Substitutions in a nanobody designed against a Nif11 domain-containing protein

The target is a Nif11 domain-containing protein from Selenomonadaceae.

Target sequence: MALDRSAVIDEVQKLVDAPSVYEGLKAKAEVFLEAVDTPQEKSAFRTLIDEIKSDVLTIDQLISFTESADGVALFGAQRAGEYNAAAKQAKEQGEDTCICPACQAGKEILANQAAIVS

Starting nanobody, numbered sequentially along the chain: EVQLVESGGGVVQPGGSLRLSCAASGSVSSVNFWYWYRQAAGIERELIATILKRTFLAYVDSVKGRFTISRDNSENTMYLQMNSLRAEDTGLYYCAAIVTEDVNGPKYWGQGTLVTVSS

This is the structural model for those sequences.
Amino acid sequence: MALDRSAVIDEVQKLVDAPSVYEGLKAKAEVFLEAVDTPQEKSAFRTLIDEIKSDVLTIDQLISFTESADGVALFGAQRAGEYNAAAKQAKEQGEDTCICPACQAGKEILANQAAIVS
Amino acid sequence: EVQLVESGGGVVQPGGSLRLSCAASGSVSSVNFWYWYRQAAGIERELIATILKRTFLAYVDSVKGRFTISRDNSENTMYLQMNSLRAEDTGLYYCAAIVTEDVNGPKYWGQGTLVTVSS
Repeated sequence: MALDRSAVIDEVQKLVDAPSVYEGLKAKAEVFLEAVDTPQEKSAFRTLIDEIKSDVLTIDQLISFTESADGVALFGAQRAGEYNAAAKQAKEQGEDTCICPACQAGKEILANQAAIVS
Repeated sequence: EVQLVESGGGVVQPGGSLRLSCAASGSVSSVNFWYWYRQAAGIERELIATILKRTFLAYVDSVKGRFTISRDNSENTMYLQMNSLRAEDTGLYYCAAIVTEDVNGPKYWGQGTLVTVSS
């Protein structure tokens, strides 16, 4: 589903509020949020986008992890299998990014960046 | 070669907190996948937390909500903040790292840091 500018801003706020987010990414997200409705909004957003691209796990890495002994140990066999199946299905539909909750805010921001920088 | 050195272990009362660090050095520009394991006496080493790249964090249920993994890329260091510690958290804590893009690639390992939770 395509997101408008307001919804993209909400996704960035979700990223900031996530306890799992890397501090460097959080800091750039906060700079963007402070820049909303200022002349710096688009440039701050582009900086955030570049950070997100370097920070997210790829769908192939997620598939490989959820098949591994480490993934099974961490999630348990059932949850690892569910993540693996979902990741493979998403890849078949063209997804390049991890579908885990932590990566999904980043994915939505990337997918809808035109709502800010168009 | 990459070297990993853990620090921050010690003796703490139940309910207390500790912060572990794992610093990477040597022939490494960045670490792609970081792991914390622990090993209590007489049992197998257990993966308890991971940070894959910079955004994917995961924990085993027994530590979720109490432990927080993080990383500082400028110092090539990973941390484990351990709160609300319990006697069953006692053990030797190891960090591990993969420096390639293969999440199932070979790991470098630290020597471990001892955490003792006792009254």

All structures and binding effects here are inferred by computation, not measured.

Does Leu57Thr, in the binder's CDR2 loop, reduce affinity for the target? No, it is predicted to raise it. Leucine only grazes target Ser20, whereas threonine hydrogen-bonds to that residue's backbone and rests against target Tyr22. Binder Thr55 also gains a backbone hydrogen bond with Tyr22, suggesting that the two main chains pair more closely. This candidate becomes the parent sequence.

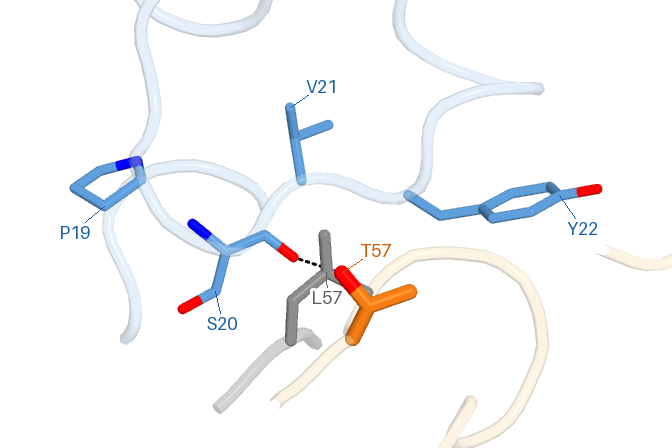
Leu57Thr, with the old side chain in gray, the new one in orange, and target residues including Ser20 and Tyr22 in blue. In every panel, a dashed line is a polar contact in that particular model; the discussion ignores those that don't recur across predictions.

What is the verdict on Thr50Phe in CDR2? Unfavorable; predicted binding goes down. The ring makes fuller contact with target Phe65 and Leu74 than threonine does, but binder Phe33, Thr55 and Phe56 lose contacts elsewhere. Its bulk may unsettle the surrounding interface, and Thr50 stays.

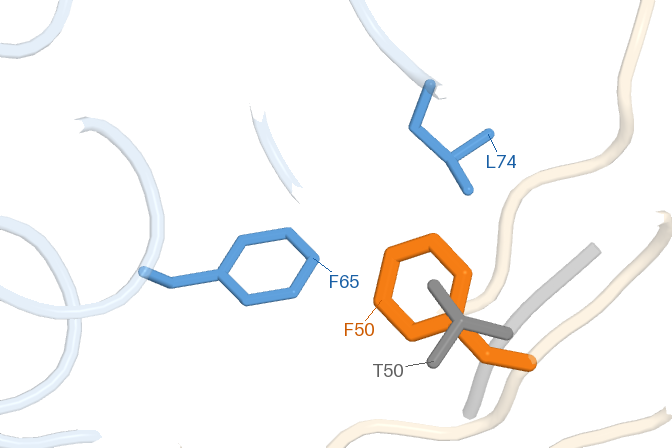
Thr50Phe beside target Phe65 and Leu74.

Is Ala58Leu in CDR2 worth making? Probably, yes; a gain in binding is predicted. Alanine already meets target Leu74 and Phe75, and leucine reaches Phe65 as well. The longer side chain plausibly covers this hydrophobic patch more completely. The substitution joins the parent sequence.

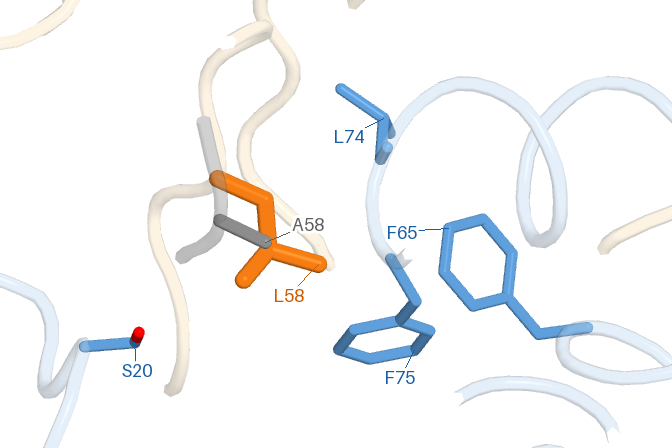
Ala58Leu with target Phe65, Leu74 and Phe75.

Is the Tyr59Leu candidate better, worse or tied? Worse, by prediction. Either side chain at this CDR2 position only brushes target Leu74, so direct contacts explain little. Binder Phe56 loses touch with target Ala102 and Cys103, which hints at an indirect effect on the loop. Tyr59 is retained.

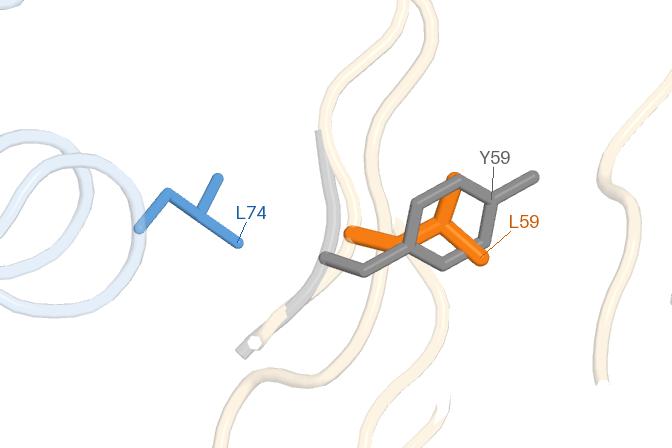
Tyr59Leu near target Leu74.

Does Thr57Pro in CDR2 leave binding unchanged? No, predicted binding falls sharply. Position 57 loses its backbone hydrogen bond with target Ser20, and binder Thr55 loses its own with target Tyr22. Proline lacks an amide hydrogen and restricts the main chain, which probably disrupts this pairing. The parent sequence keeps Thr57.

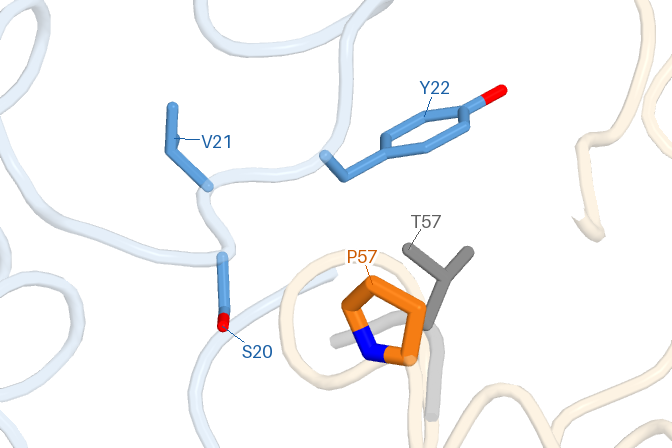
Thr57Pro alongside target Ser20, Val21 and Tyr22.

Does Thr55Ser in CDR2 weaken the binder's affinity? Yes, a reduction is predicted. Serine preserves the hydrogen bonds to target Tyr22 and Asp55 and adds another to the backbone of Val56, while binder Phe56 parts from target Ala102. The extra polar contact apparently cannot make up for threonine's methyl group, and serine is not adopted.

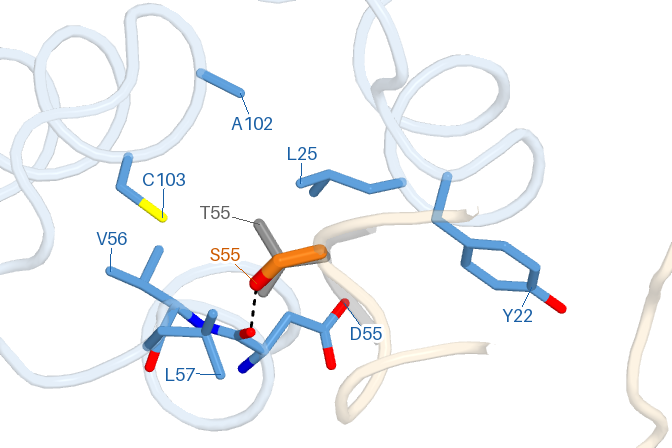
Thr55Ser among target Tyr22, Asp55, Val56 and Ala102.

What verdict does Lys53Thr in CDR2 earn? Very unfavorable; computed binding drops steeply. Threonine keeps lysine's contact with target Leu57 and adds a hydrogen bond to the backbone of Asp55. However, binder Arg54 loses its contact with target Tyr22 and its salt bridge to Glu51. The short, branched side chain may reposition the loop, so Lys53 remains.

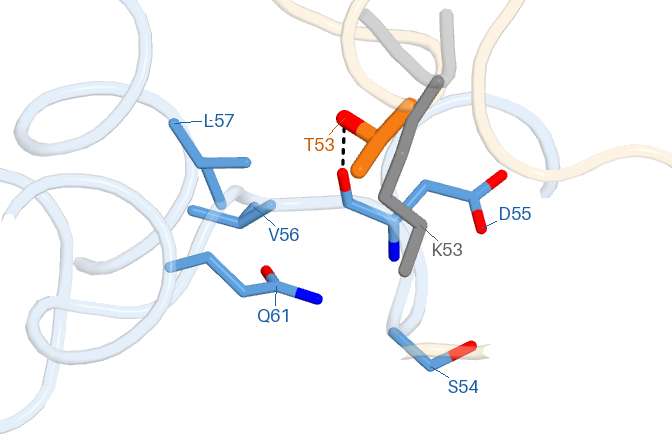
Lys53Thr next to target Asp55 and Leu57.

Is Arg54Glu in CDR2 worthwhile? Not for binding; little change is expected. Arginine forms salt bridges with target Glu51 and Asp55, whereas glutamate puts a negative charge near both. The contacts do not explain why this is tolerated, but the result suggests that those salt bridges contribute little overall. Arg54 stays.

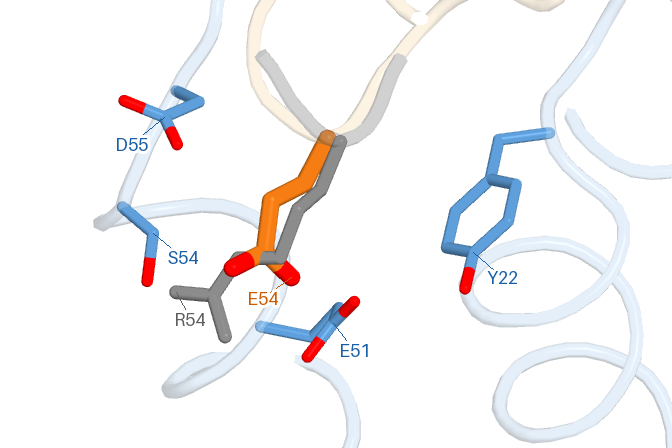
Arg54Glu with target Tyr22, Glu51 and Asp55.

Better, worse or a tie: which describes Thr55Ile? Better, and by a large predicted margin. This CDR2 residue keeps its backbone pairing with target Tyr22 but trades a hydrogen bond to Asp55 for close contact with Leu25, Asp55, Leu57, Ala102 and Cys103 of the target. The pocket is largely nonpolar, and isoleucine probably fills it better than threonine or serine. Ile55 enters the parent sequence.

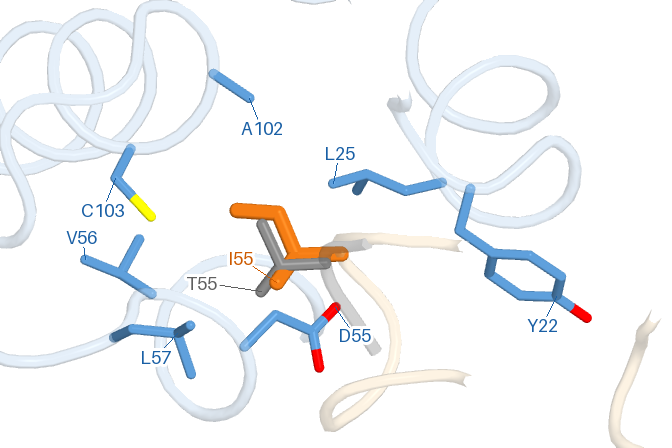
Thr55Ile among target Leu25, Asp55, Leu57, Ala102 and Cys103.

Is binding unaffected by Ile51Phe in CDR2? No, it is predicted to go down. Both side chains lie against target Tyr22, but with phenylalanine, binder Arg54 no longer nestles against target Tyr22 and Glu51. Binder Arg71 does gain a salt bridge to Glu51, yet the larger ring may crowd the area. Ile51 is kept.

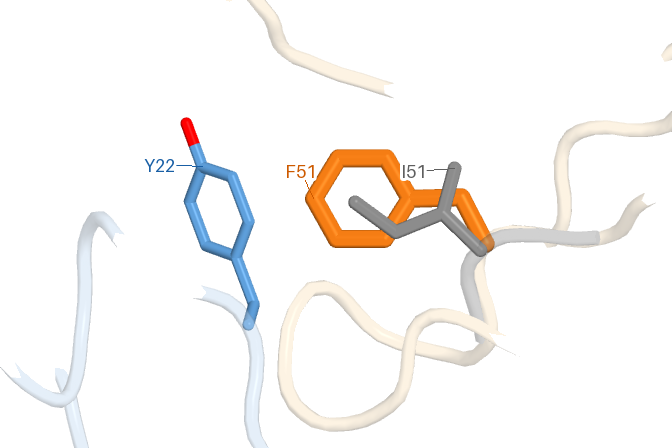
Ile51Phe beside target Tyr22.

Does Leu58Phe in CDR2 lower affinity? No, modelled affinity stays about the same. The ring retains leucine's contacts with target Phe65, Leu74 and Phe75 and reaches Ser20, while binder Thr50 loses contact with Leu74. The patch seems to accept either large hydrophobic residue, and Leu58 remains.

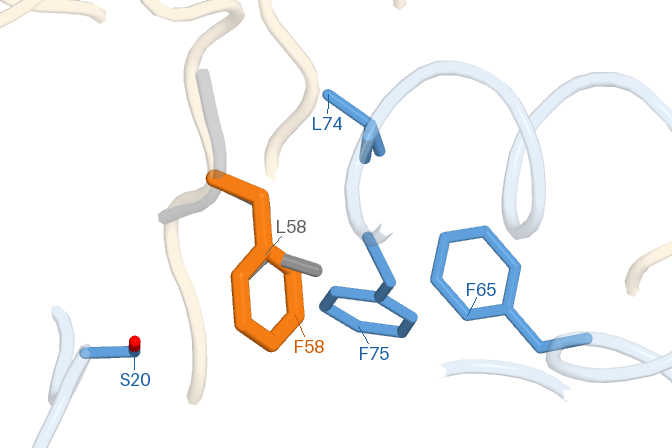
Leu58Phe with target Ser20, Phe65, Leu74 and Phe75.

How should Phe56Tyr in CDR2 be judged? Neutral; predicted binding is essentially flat. Both rings meet target Ser20, Leu57, Cys100, Ala102 and Cys103, and tyrosine adds hydrogen bonds to the backbone of Ala102 and Cys103. These may only repay the cost of stripping water from its hydroxyl. The parent sequence keeps Phe56.

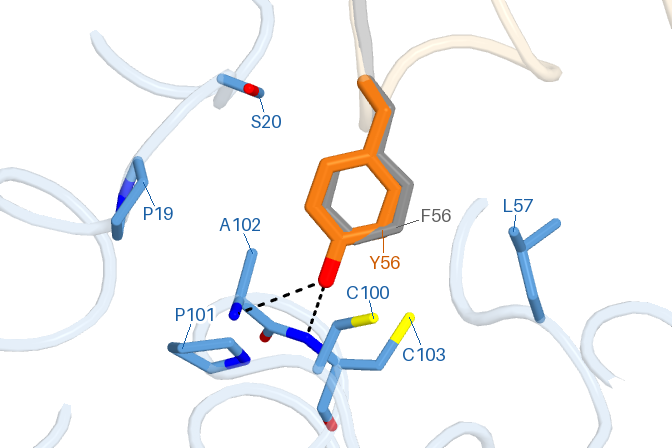
Phe56Tyr among target Ser20, Leu57, Cys100, Ala102 and Cys103.

Would Tyr35Val in CDR1 be worth making? Probably not; binding is predicted to fall a long way. Tyrosine only skims target Asp70, and valine has no lasting target contact. Binder Thr50 and Arg54 lose contacts, so branched valine may disturb the nanobody's own structure, though the cause is uncertain. Tyr35 stays.

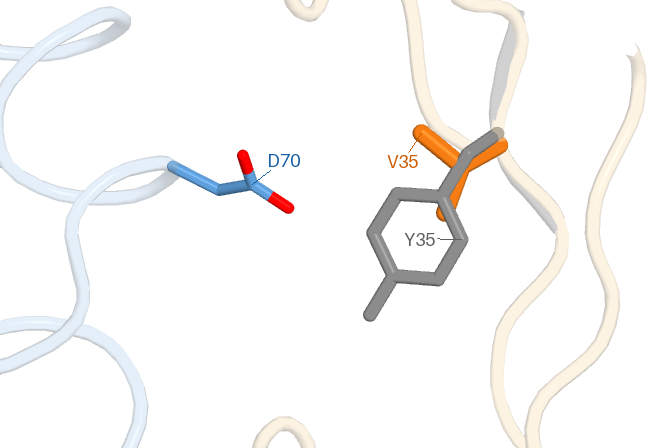
Tyr35Val near target Asp70.

Does Phe56Ile in CDR2 count as better, worse or a tie? A predicted tie. Isoleucine still meets target Ser20 and Cys100 but gives up the ring's contacts with Leu57, Ala102 and Cys103. An aromatic ring therefore seems dispensable here, at least with binder Ile55 alongside. The parent sequence is unchanged.

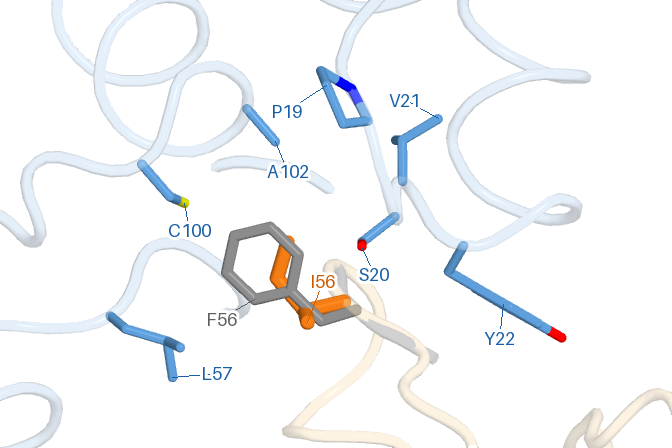
Phe56Ile with target Ser20, Leu57, Cys100 and Ala102.

Does Tyr35Ser in CDR1 leave binding as it is? Yes, it is predicted to be about unchanged. Serine, like valine, gives up the faint contact with target Asp70, but the interface otherwise largely holds. Valine's penalty thus probably reflects its own shape or chemistry more than the missing ring. Tyr35 is retained.

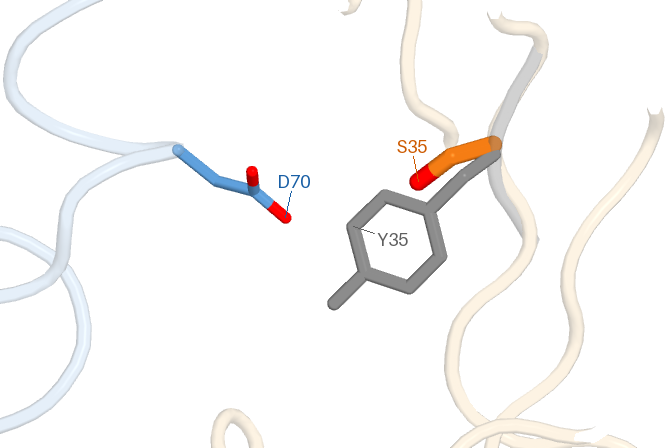
Tyr35Ser near target Asp70.

Does Lys53Gly in CDR2 reduce affinity? Yes, the predicted loss is large. Lysine lies along target Asp55 and Leu57, while glycine makes no sustained contact, and binder Ile51 and Arg54 both lose touch with target Tyr22. Removing the side chain probably costs contact surface and loosens the loop. Lys53 stays.

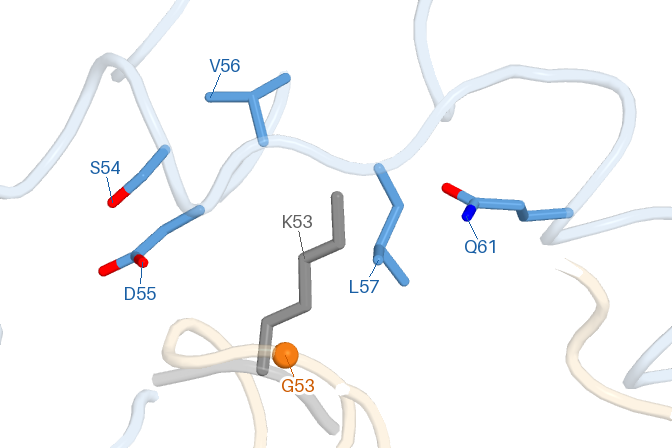
Lys53Gly next to target Asp55 and Leu57.

Which candidate comes out best overall? The one combining Thr55Ile, Leu57Thr and Ala58Leu, which is predicted to bind far better than the starting nanobody and has a confidently modelled interface.

Final sequence: EVQLVESGGGVVQPGGSLRLSCAASGSVSSVNFWYWYRQAAGIERELIATILKRIFTLYVDSVKGRFTISRDNSENTMYLQMNSLRAEDTGLYYCAAIVTEDVNGPKYWGQGTLVTVSS

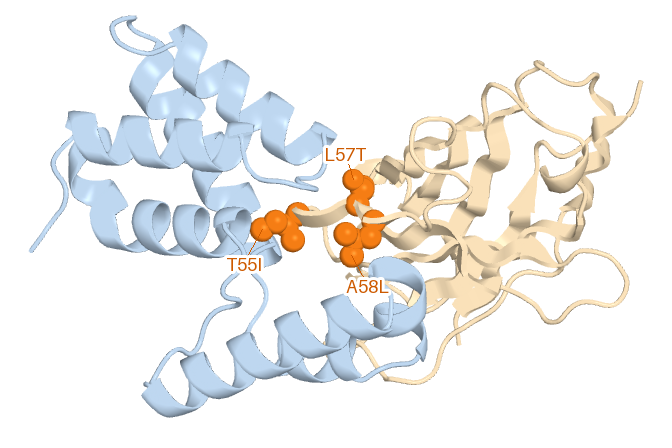
The final complex, with the target in pale blue, the binder in pale orange and the substituted side chains as orange spheres.

What does this target want from a binder? The predictions favor a CDR2 that pairs its backbone with target Ser20 and Tyr22 and supplies hydrophobic side chains of suitable size. On the binder, that means threonine at 57, isoleucine at 55 for the pocket by target Leu25 and Ala102, and leucine or phenylalanine at 58 for target Phe65, Leu74 and Phe75. They also favor keeping Lys53 and Tyr59, while position 56 accepts phenylalanine, tyrosine or isoleucine and position 54 tolerates a charge reversal. Outside CDR2, binder Tyr37, Leu47 and Lys107 engage target Asp70, and binder Glu101, Val103 and Asn104 meet the helix bearing target Gln61 and Ser64, although no candidate tests those positions.

The predictions disfavor proline at binder position 57, serine at 55, threonine or glycine at 53, phenylalanine at 50 or 51, leucine at 59 and valine at 35. An added hydrogen bond alone is no assurance of a gain, and the largest predicted improvement comes with a nonpolar side chain in place of a polar one.